Engineer: A tryptophan sits on a target helix at this site, among alanines, glutamines and a leucine. The target is the N-acyltransferase YncA from Rosistilla: MLIRDAVQSDLDAIFEILNHEILTGVNTFKLDPLSPAQQQAWWQLHTADAFPVLAAEDPAAALMGWASLSPWSLTAGGYHRTSEVSVWIGEPFRGQGVGKALFAALIDRAHRIGHRVLLSKVEASNQASLALHHRFGFRDVGIMHGVGDKFDRELDVAILELDLRQSN

The starting design is an 80-residue minibinder: SLDEDNLTLEEHSERVKKQTRHFKKPVNQFKEVFKEATEANGGSVDFTKQQADDLLMLLEVVIHHASRLARAIRKNAEAQ

Backbone model:
């Protein structure tokens, strides 16, 4: 398994993974798959110098998963050293340590870029994701109750933080 | 590095140049998507919902990079 920077040609595989979750899961509250134009907009948002995208690649060069840092705020400049973490694992590759490898690499990259705080939003029943975040030193900030609506369900969101100045 | 406290004037200048490139990319993409949408509509700007959603997301990205570019320009001016 190789962890590397994503490139433009990874976008189809990246969005195959994300769009599956959009359509079938509750780990994102996006309701519609992104169009090709929206995927390009997403790509333009994720600049390597501040908001990188990392890819996990298997020996056959299949994309196993990906992770990103995203702006916490698109407009409020005071958040320029704060970013949101996202990690996505393709269904066939779950349970193989891919999420752990991506998290480790992304946190190391966030240190090198100079981010101060990483934030994460996790659907509150996702015990695997919560355990992974806690493994890497994220701490619970709180739970937002009933903030999501998907598949006729009200969904809670856990907010977690990692202070990179104090991370283990 | 996002740490702005110890940058030279030349480093501030490079950040302005870099942020300008980050700003120009989504502007150029907006122009292309706008052109494709109006051509599909016979020159009309009465966009479908999908066309409007595409353009709006691109505008959000433009606004994001405009904000970062403005910060880089201000910091460069302060460093002079």
């Amino acid at each position: 398994m190789l962890i590397r920077d994503a490139v433009q040609s990874d976008l189809d595989a990246i969005f195959e993974i994300l769009n599956h979750e959009i359509l079938t899961g509750v780990n994102t509250f996006k309701l519609d798959p992104l169009s090709p134009a929206q995927q390009q907009a997403w790509w333009q948002l994720h600049t390597a110098d501040a908001f990188p995208v990392l890819a996990a690649e298997d020996p056959a060069a299949a994309l196993m998963g990906w992770a990103s840092l995203s702006p916490w705020s698109l407009t409020a400049g005071g958040y320029h050293r704060t970013s949101e973490v996202s990690v996505w694992i393709g269904e066939p590759f779950r349970g193989q340590g891919v999420g752990k490898a991506l998290f480790a690499a992304l946190i190391d990259r966030a240190h090198r870029i100079g981010h101060r705080v990483l934030l994460s939003k996790v659907e509150a029943s996702n015990q695997a994701s919560l355990a992974l975040h806690h493994r890497f030193g994220f701490r619970d900030v709180g739970i937002m109750h009933g903030v999501g609506d998907k598949f006729d369900r009200e969904l809670d969101v856990a907010i977690l933080e990692l202070d990179l100045r104090q991370s283990n | 590095s996002l740490d702005e406290d110890n940058l030279t004037l030349e480093e501030h200048s490079e950040r302005v140049k870099k942020q300008t490139r980050h700003f120009k990319k989504p502007v150029n993409q907006f122009k292309e998507v706008f052109k494709e949408a109006t051509e599909a509509n016979g020159g009309s700007v009465d966009f479908t919902k999908q066309q409007a959603d595409d353009l709006l997301m691109l505008l959000e990205v433009v606004i994001h990079h405009a904000s970062r570019l403005a910060r880089a320009i201000r910091k460069n001016a302060e460093a002079q």

Analyst: All the structures and binding effects here are computed predictions, and none is a measurement.

Engineer: What does D3N/Q29L/M57F do to the binder?

Analyst: Predicted affinity rises sharply, making this the best design so far. On helix 1, L29 gives up glutamine's hydrogen bond to the target's A37 backbone and lies against Q44 as well as Q40. On helix 2, F57 keeps the target's Q38 and A41 and trades W42 for L34. The binder's loop residue 3 still only grazes the target's R81. Better hydrophobic packing may explain the gain, but the substitutions come together, so none earns individual credit.

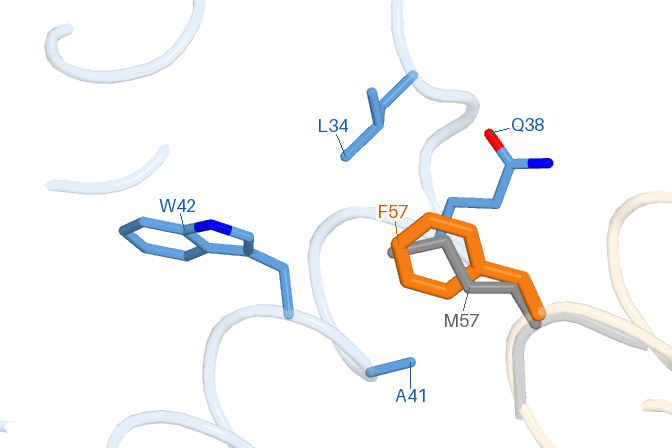
M57F with target L34, Q38, A41 and W42, showing the old side chain in gray, the new in orange and the target's residues in blue. These views use one predicted model apiece and draw its polar contacts as dashes; the description keeps to bonds found in a majority of the models.

Engineer: How about H64Q, on helix 2?

Analyst: That design is predicted to bind more weakly, so H64 stays. Glutamine still meets the target's L45, P71 and L74, but loses F51 and the hydrogen bond to L74's backbone. A ring probably fills this nonpolar patch better.

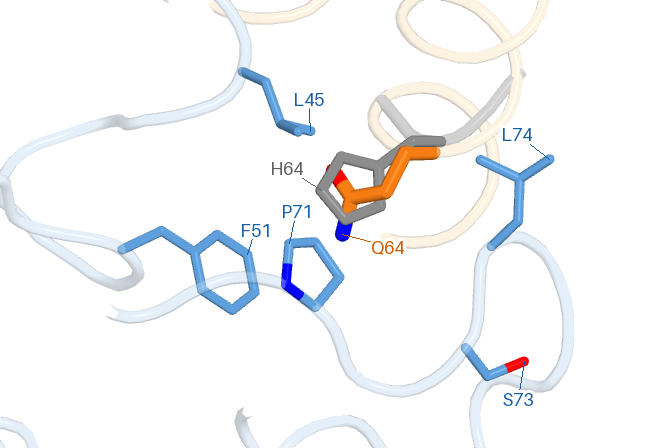
H64Q among target L45, F51, P71, S73 and L74.

Engineer: And D54L, earlier in that helix?

Analyst: Predicted affinity falls steeply, and D54 is kept. Aspartate hydrogen-bonds to the target's S35 and Q38, whereas leucine only rests against A37 and Q38. The binder's F57 also loses the target's L34 and Q38. New hydrogen bonds elsewhere apparently cannot replace this polar anchor.

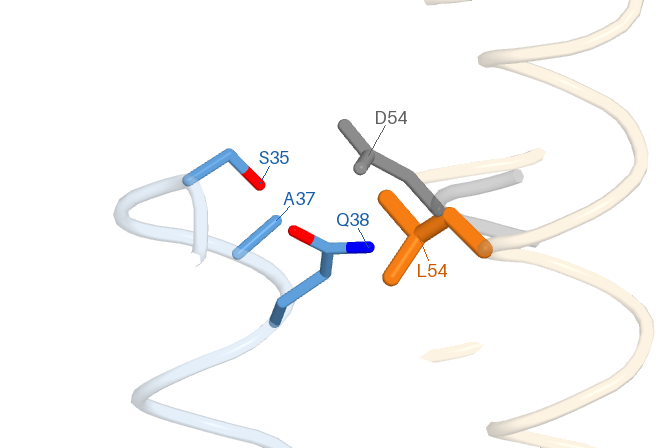
D54L beside target S35, A37 and Q38.

Engineer: What happens with L58F, also on helix 2?

Analyst: It is expected to reduce affinity greatly and is dropped. Leucine touches just the target's A41. Phenylalanine reaches A37 and Q40 too, while the binder's L29 loses Q40. The ring may be crowding its neighbors.

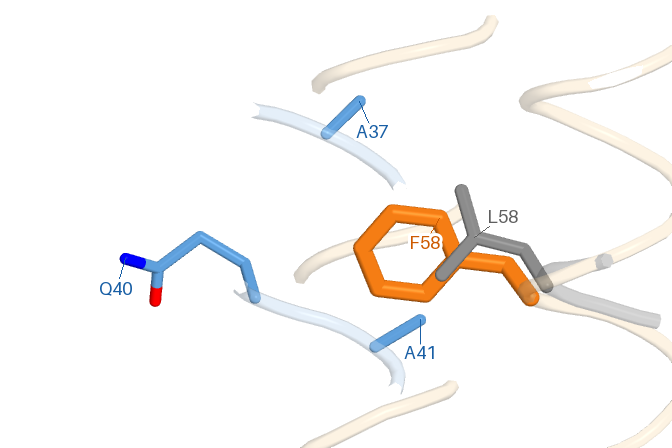
L58F facing target A37, Q40 and A41.

Engineer: What about K18L, on helix 1?

Analyst: This is predicted to bind more tightly and becomes the best design so far. Leucine stays against the target's D49 without lysine's salt bridge, and the binder's Q19 gains a hydrogen bond to D49. Water often weakens exposed salt bridges, which may make the exchange worthwhile.

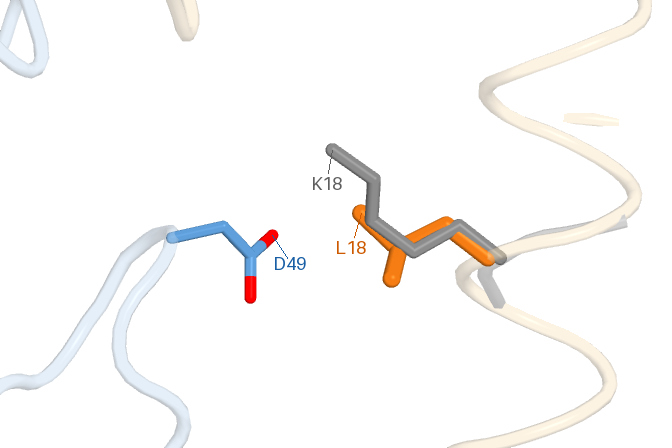
K18L next to target D49.

Engineer: And R68I, on helix 2?

Analyst: Predicted affinity falls, so R68 stays. Arginine lies against the target's F51, while isoleucine makes no lasting contact, and the binder's S67 loses its bond to the target's T75 backbone. Isoleucine probably lacks the necessary reach or charge.

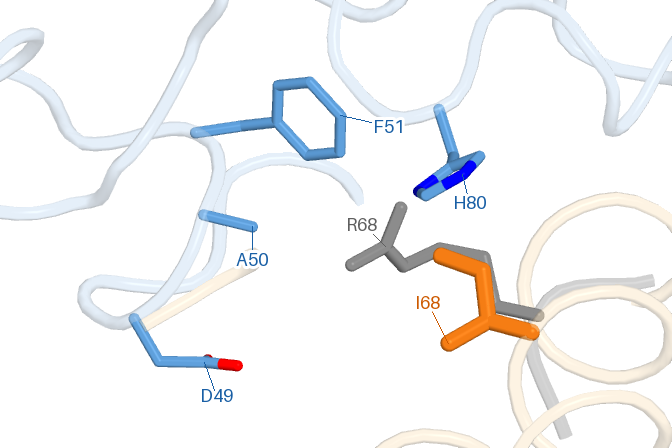
R68I with target D49, A50, F51 and H80.

Engineer: Suppose F57M restores the starting methionine.

Analyst: Predicted affinity is about the same, and F57 stays. Methionine touches the target's W42 instead of L34, keeping Q38 and A41. Either hydrophobic side chain seems adequate, which points to Q29L as the likelier source of the earlier large gain, though no design isolates it.

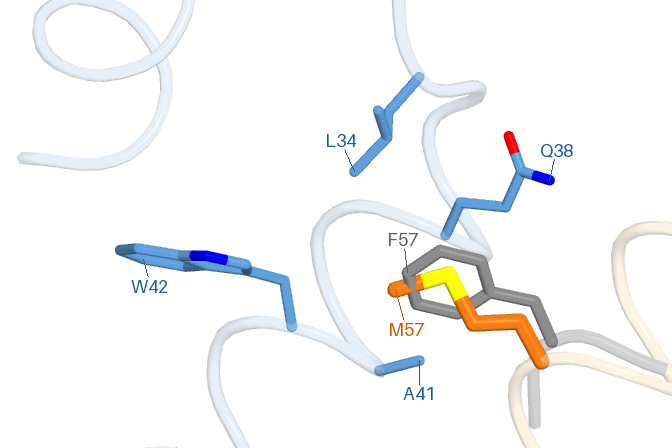
F57M with target L34, Q38, A41 and W42.

Engineer: How does L2D/N3D/H65R fare?

Analyst: It is predicted to bind far more weakly, so none of these is retained. In the binder's loop, L2 nestles among the target's R81, I113, G114 and H115, with a backbone hydrogen bond to I113. D2 merely brushes R81, as residue 3 does in either form. On helix 2, R65 keeps histidine's bond to the target's Q44 backbone and adds L45 and T47. Losing the leucine anchor is the likeliest cause, although the effects cannot be separated.

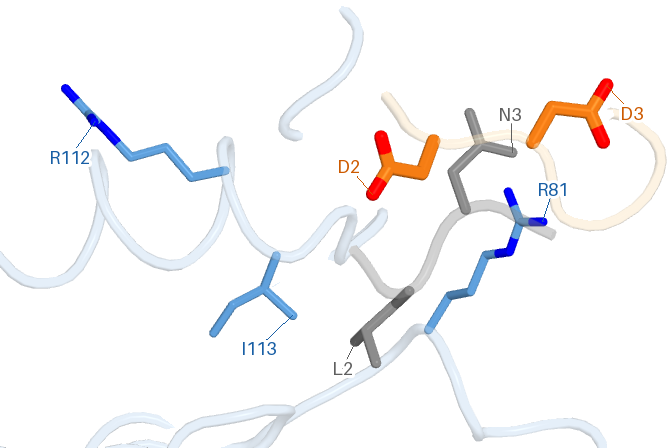
L2D/N3D near target R81, R112 and I113, with the old binder laid onto the new pose.

Engineer: What does S67Y do on helix 2?

Analyst: Expected affinity hardly moves, so S67 remains. Serine's hydrogen bond to the target's T75 backbone gives way to tyrosine packing against that residue, plausibly an even trade.

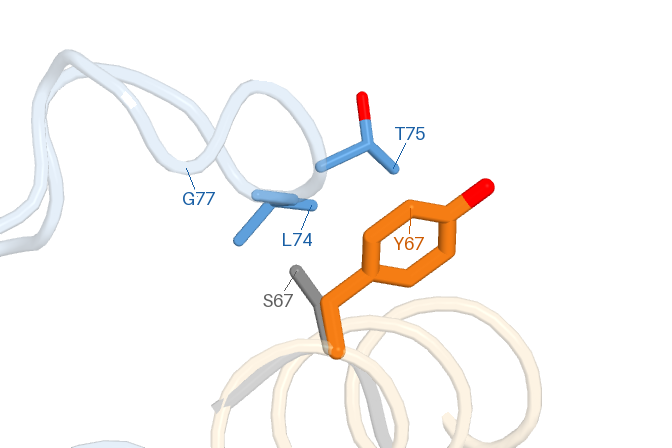
S67Y beside target L74, T75 and G77.

Engineer: And L29A/F57G/R71V?

Analyst: Predicted affinity falls a long way, and the design is set aside. It trims two side chains covering the target helix and replaces the binder's R71, which hydrogen-bonds from helix 2 to the target's H80. No reliable bound arrangement emerges, so the new contacts are unknown and no single substitution takes the blame.

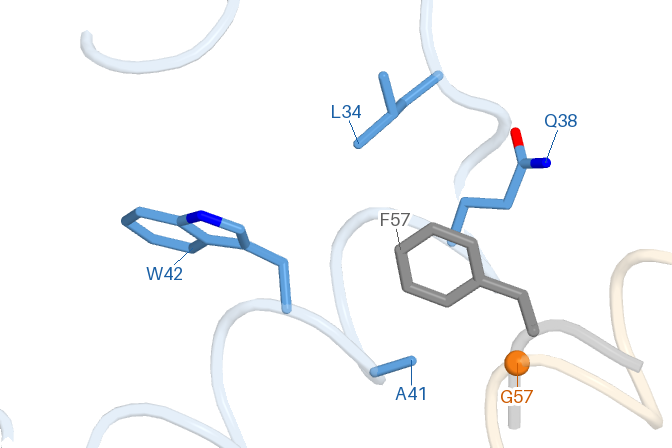
F57G with target L34, Q38, A41 and W42.

Engineer: What about F57Y alone?

Analyst: It is predicted to bind about as tightly as the best design so far, and phenylalanine is kept. Tyrosine meets the same target residues, L34, Q38 and A41, and its hydroxyl appears to add nothing.

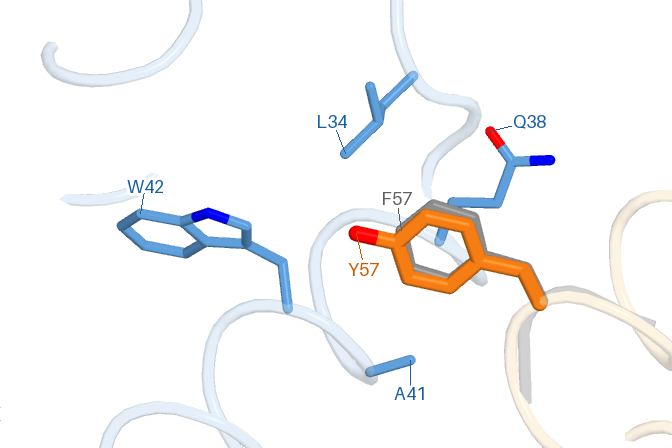
F57Y beside target L34, Q38, A41 and W42.

Engineer: What comes of L29F/F57E/V61E?

Analyst: It is expected to reduce affinity severely and is discarded. The binder cannot be placed with confidence. Beforehand, V61 on helix 2 touches the target's A41 and L45, with the binder's L29 and F57 covering the same target helix. Burying two carboxylates there would probably be costly, though the larger F29 may contribute.

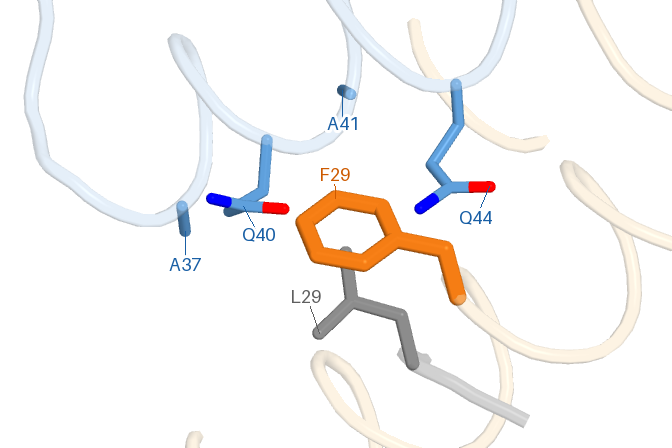
L29F near target A37, Q40, A41 and Q44.

Engineer: How does L58I compare?

Analyst: Predicted affinity rises, and I58 joins the best design so far. Like leucine, it contacts only the target's A41, but the binder's L29 now reaches A41 too, and its F57 adds the target's W42. The different branching may let these neighbors settle closer.

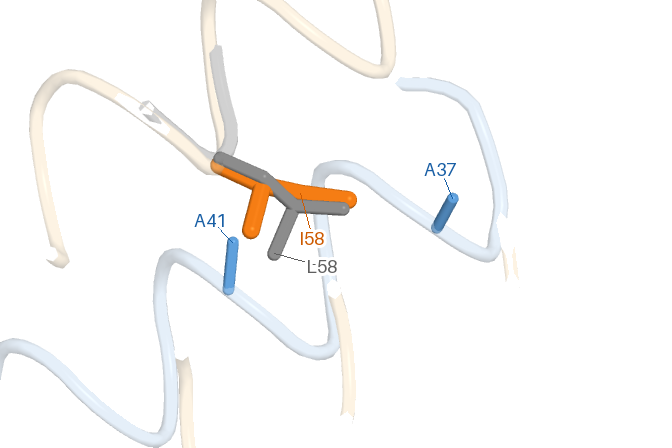
L58I facing target A37 and A41.

Engineer: What does R68K change?

Analyst: Predicted affinity holds roughly level, so R68 stays. Lysine only skims the target's A50 and F51. Since isoleucine fares worse, length or positive charge may matter more than arginine's packing against F51.

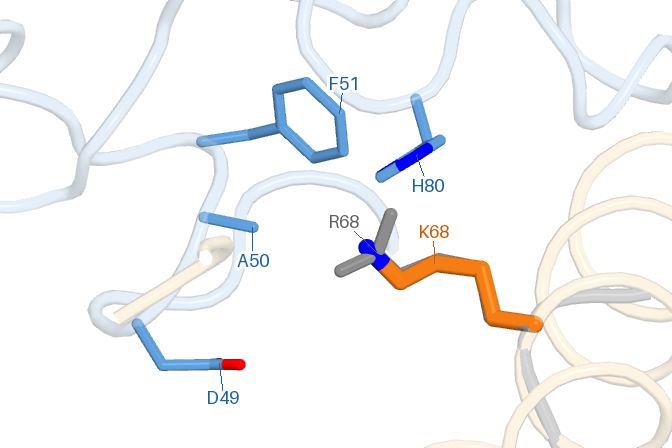
R68K with target D49, A50, F51 and H80.

Engineer: And H64F?

Analyst: Expected affinity is essentially unchanged, and H64 is retained. Phenylalanine loses the bond to the target's L74 backbone but still meets L45, F51, P71 and L74. Glutamine lacks that bond too and fares worse, suggesting the ring is what counts.

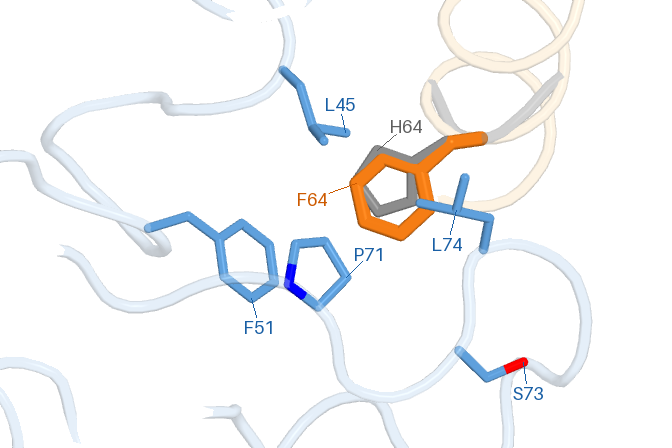
H64F among target L45, F51, P71, S73 and L74.

Engineer: What happens with I58Y?

Analyst: The design is predicted to bind much more weakly, so I58 stays. Tyrosine reaches the target's A37 as well as A41, but the binder's L29 loses Q40 and A41, and its K25 loses the target's Q44. As with phenylalanine, a bulky ring here seems to disturb helix 1's fit.

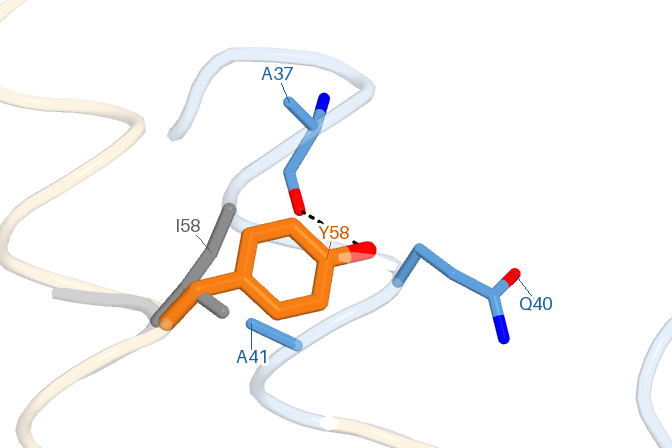
I58Y facing target A37, Q40 and A41.

Engineer: Which design is best overall?

Analyst: The one carrying D3N/K18L/Q29L/M57F/L58I, which has a confidently modelled interface and is predicted to bind far more tightly than the start: SLNEDNLTLEEHSERVKLQTRHFKKPVNLFKEVFKEATEANGGSVDFTKQQADDLLFILEVVIHHASRLARAIRKNAEAQ

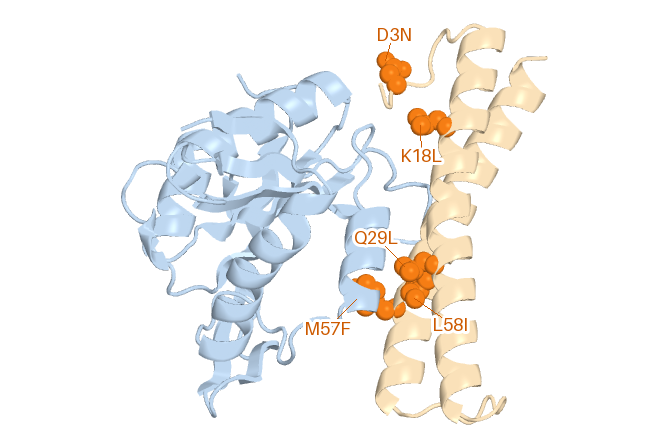
The whole final complex, with the target pale blue, the binder pale orange and side chains that differ from the start as orange spheres.

Engineer: So what does this target want from a binder?

Analyst: The predictions favor hydrophobic cover around the target's A41: leucine at binder position 29, phenylalanine, tyrosine or methionine at 57, isoleucine at 58 and valine at 61. They also favor a hydrogen-bonding aspartate at 54, a ring at 64, a long positive side chain at 68, and leucines at 2 and 18. The evidence for 2, 29 and 61 comes only from combined substitutions. The predictions argue against aromatic bulk at 58, leucine at 54 and, less certainly, shrinking or charging the hydrophobic anchors.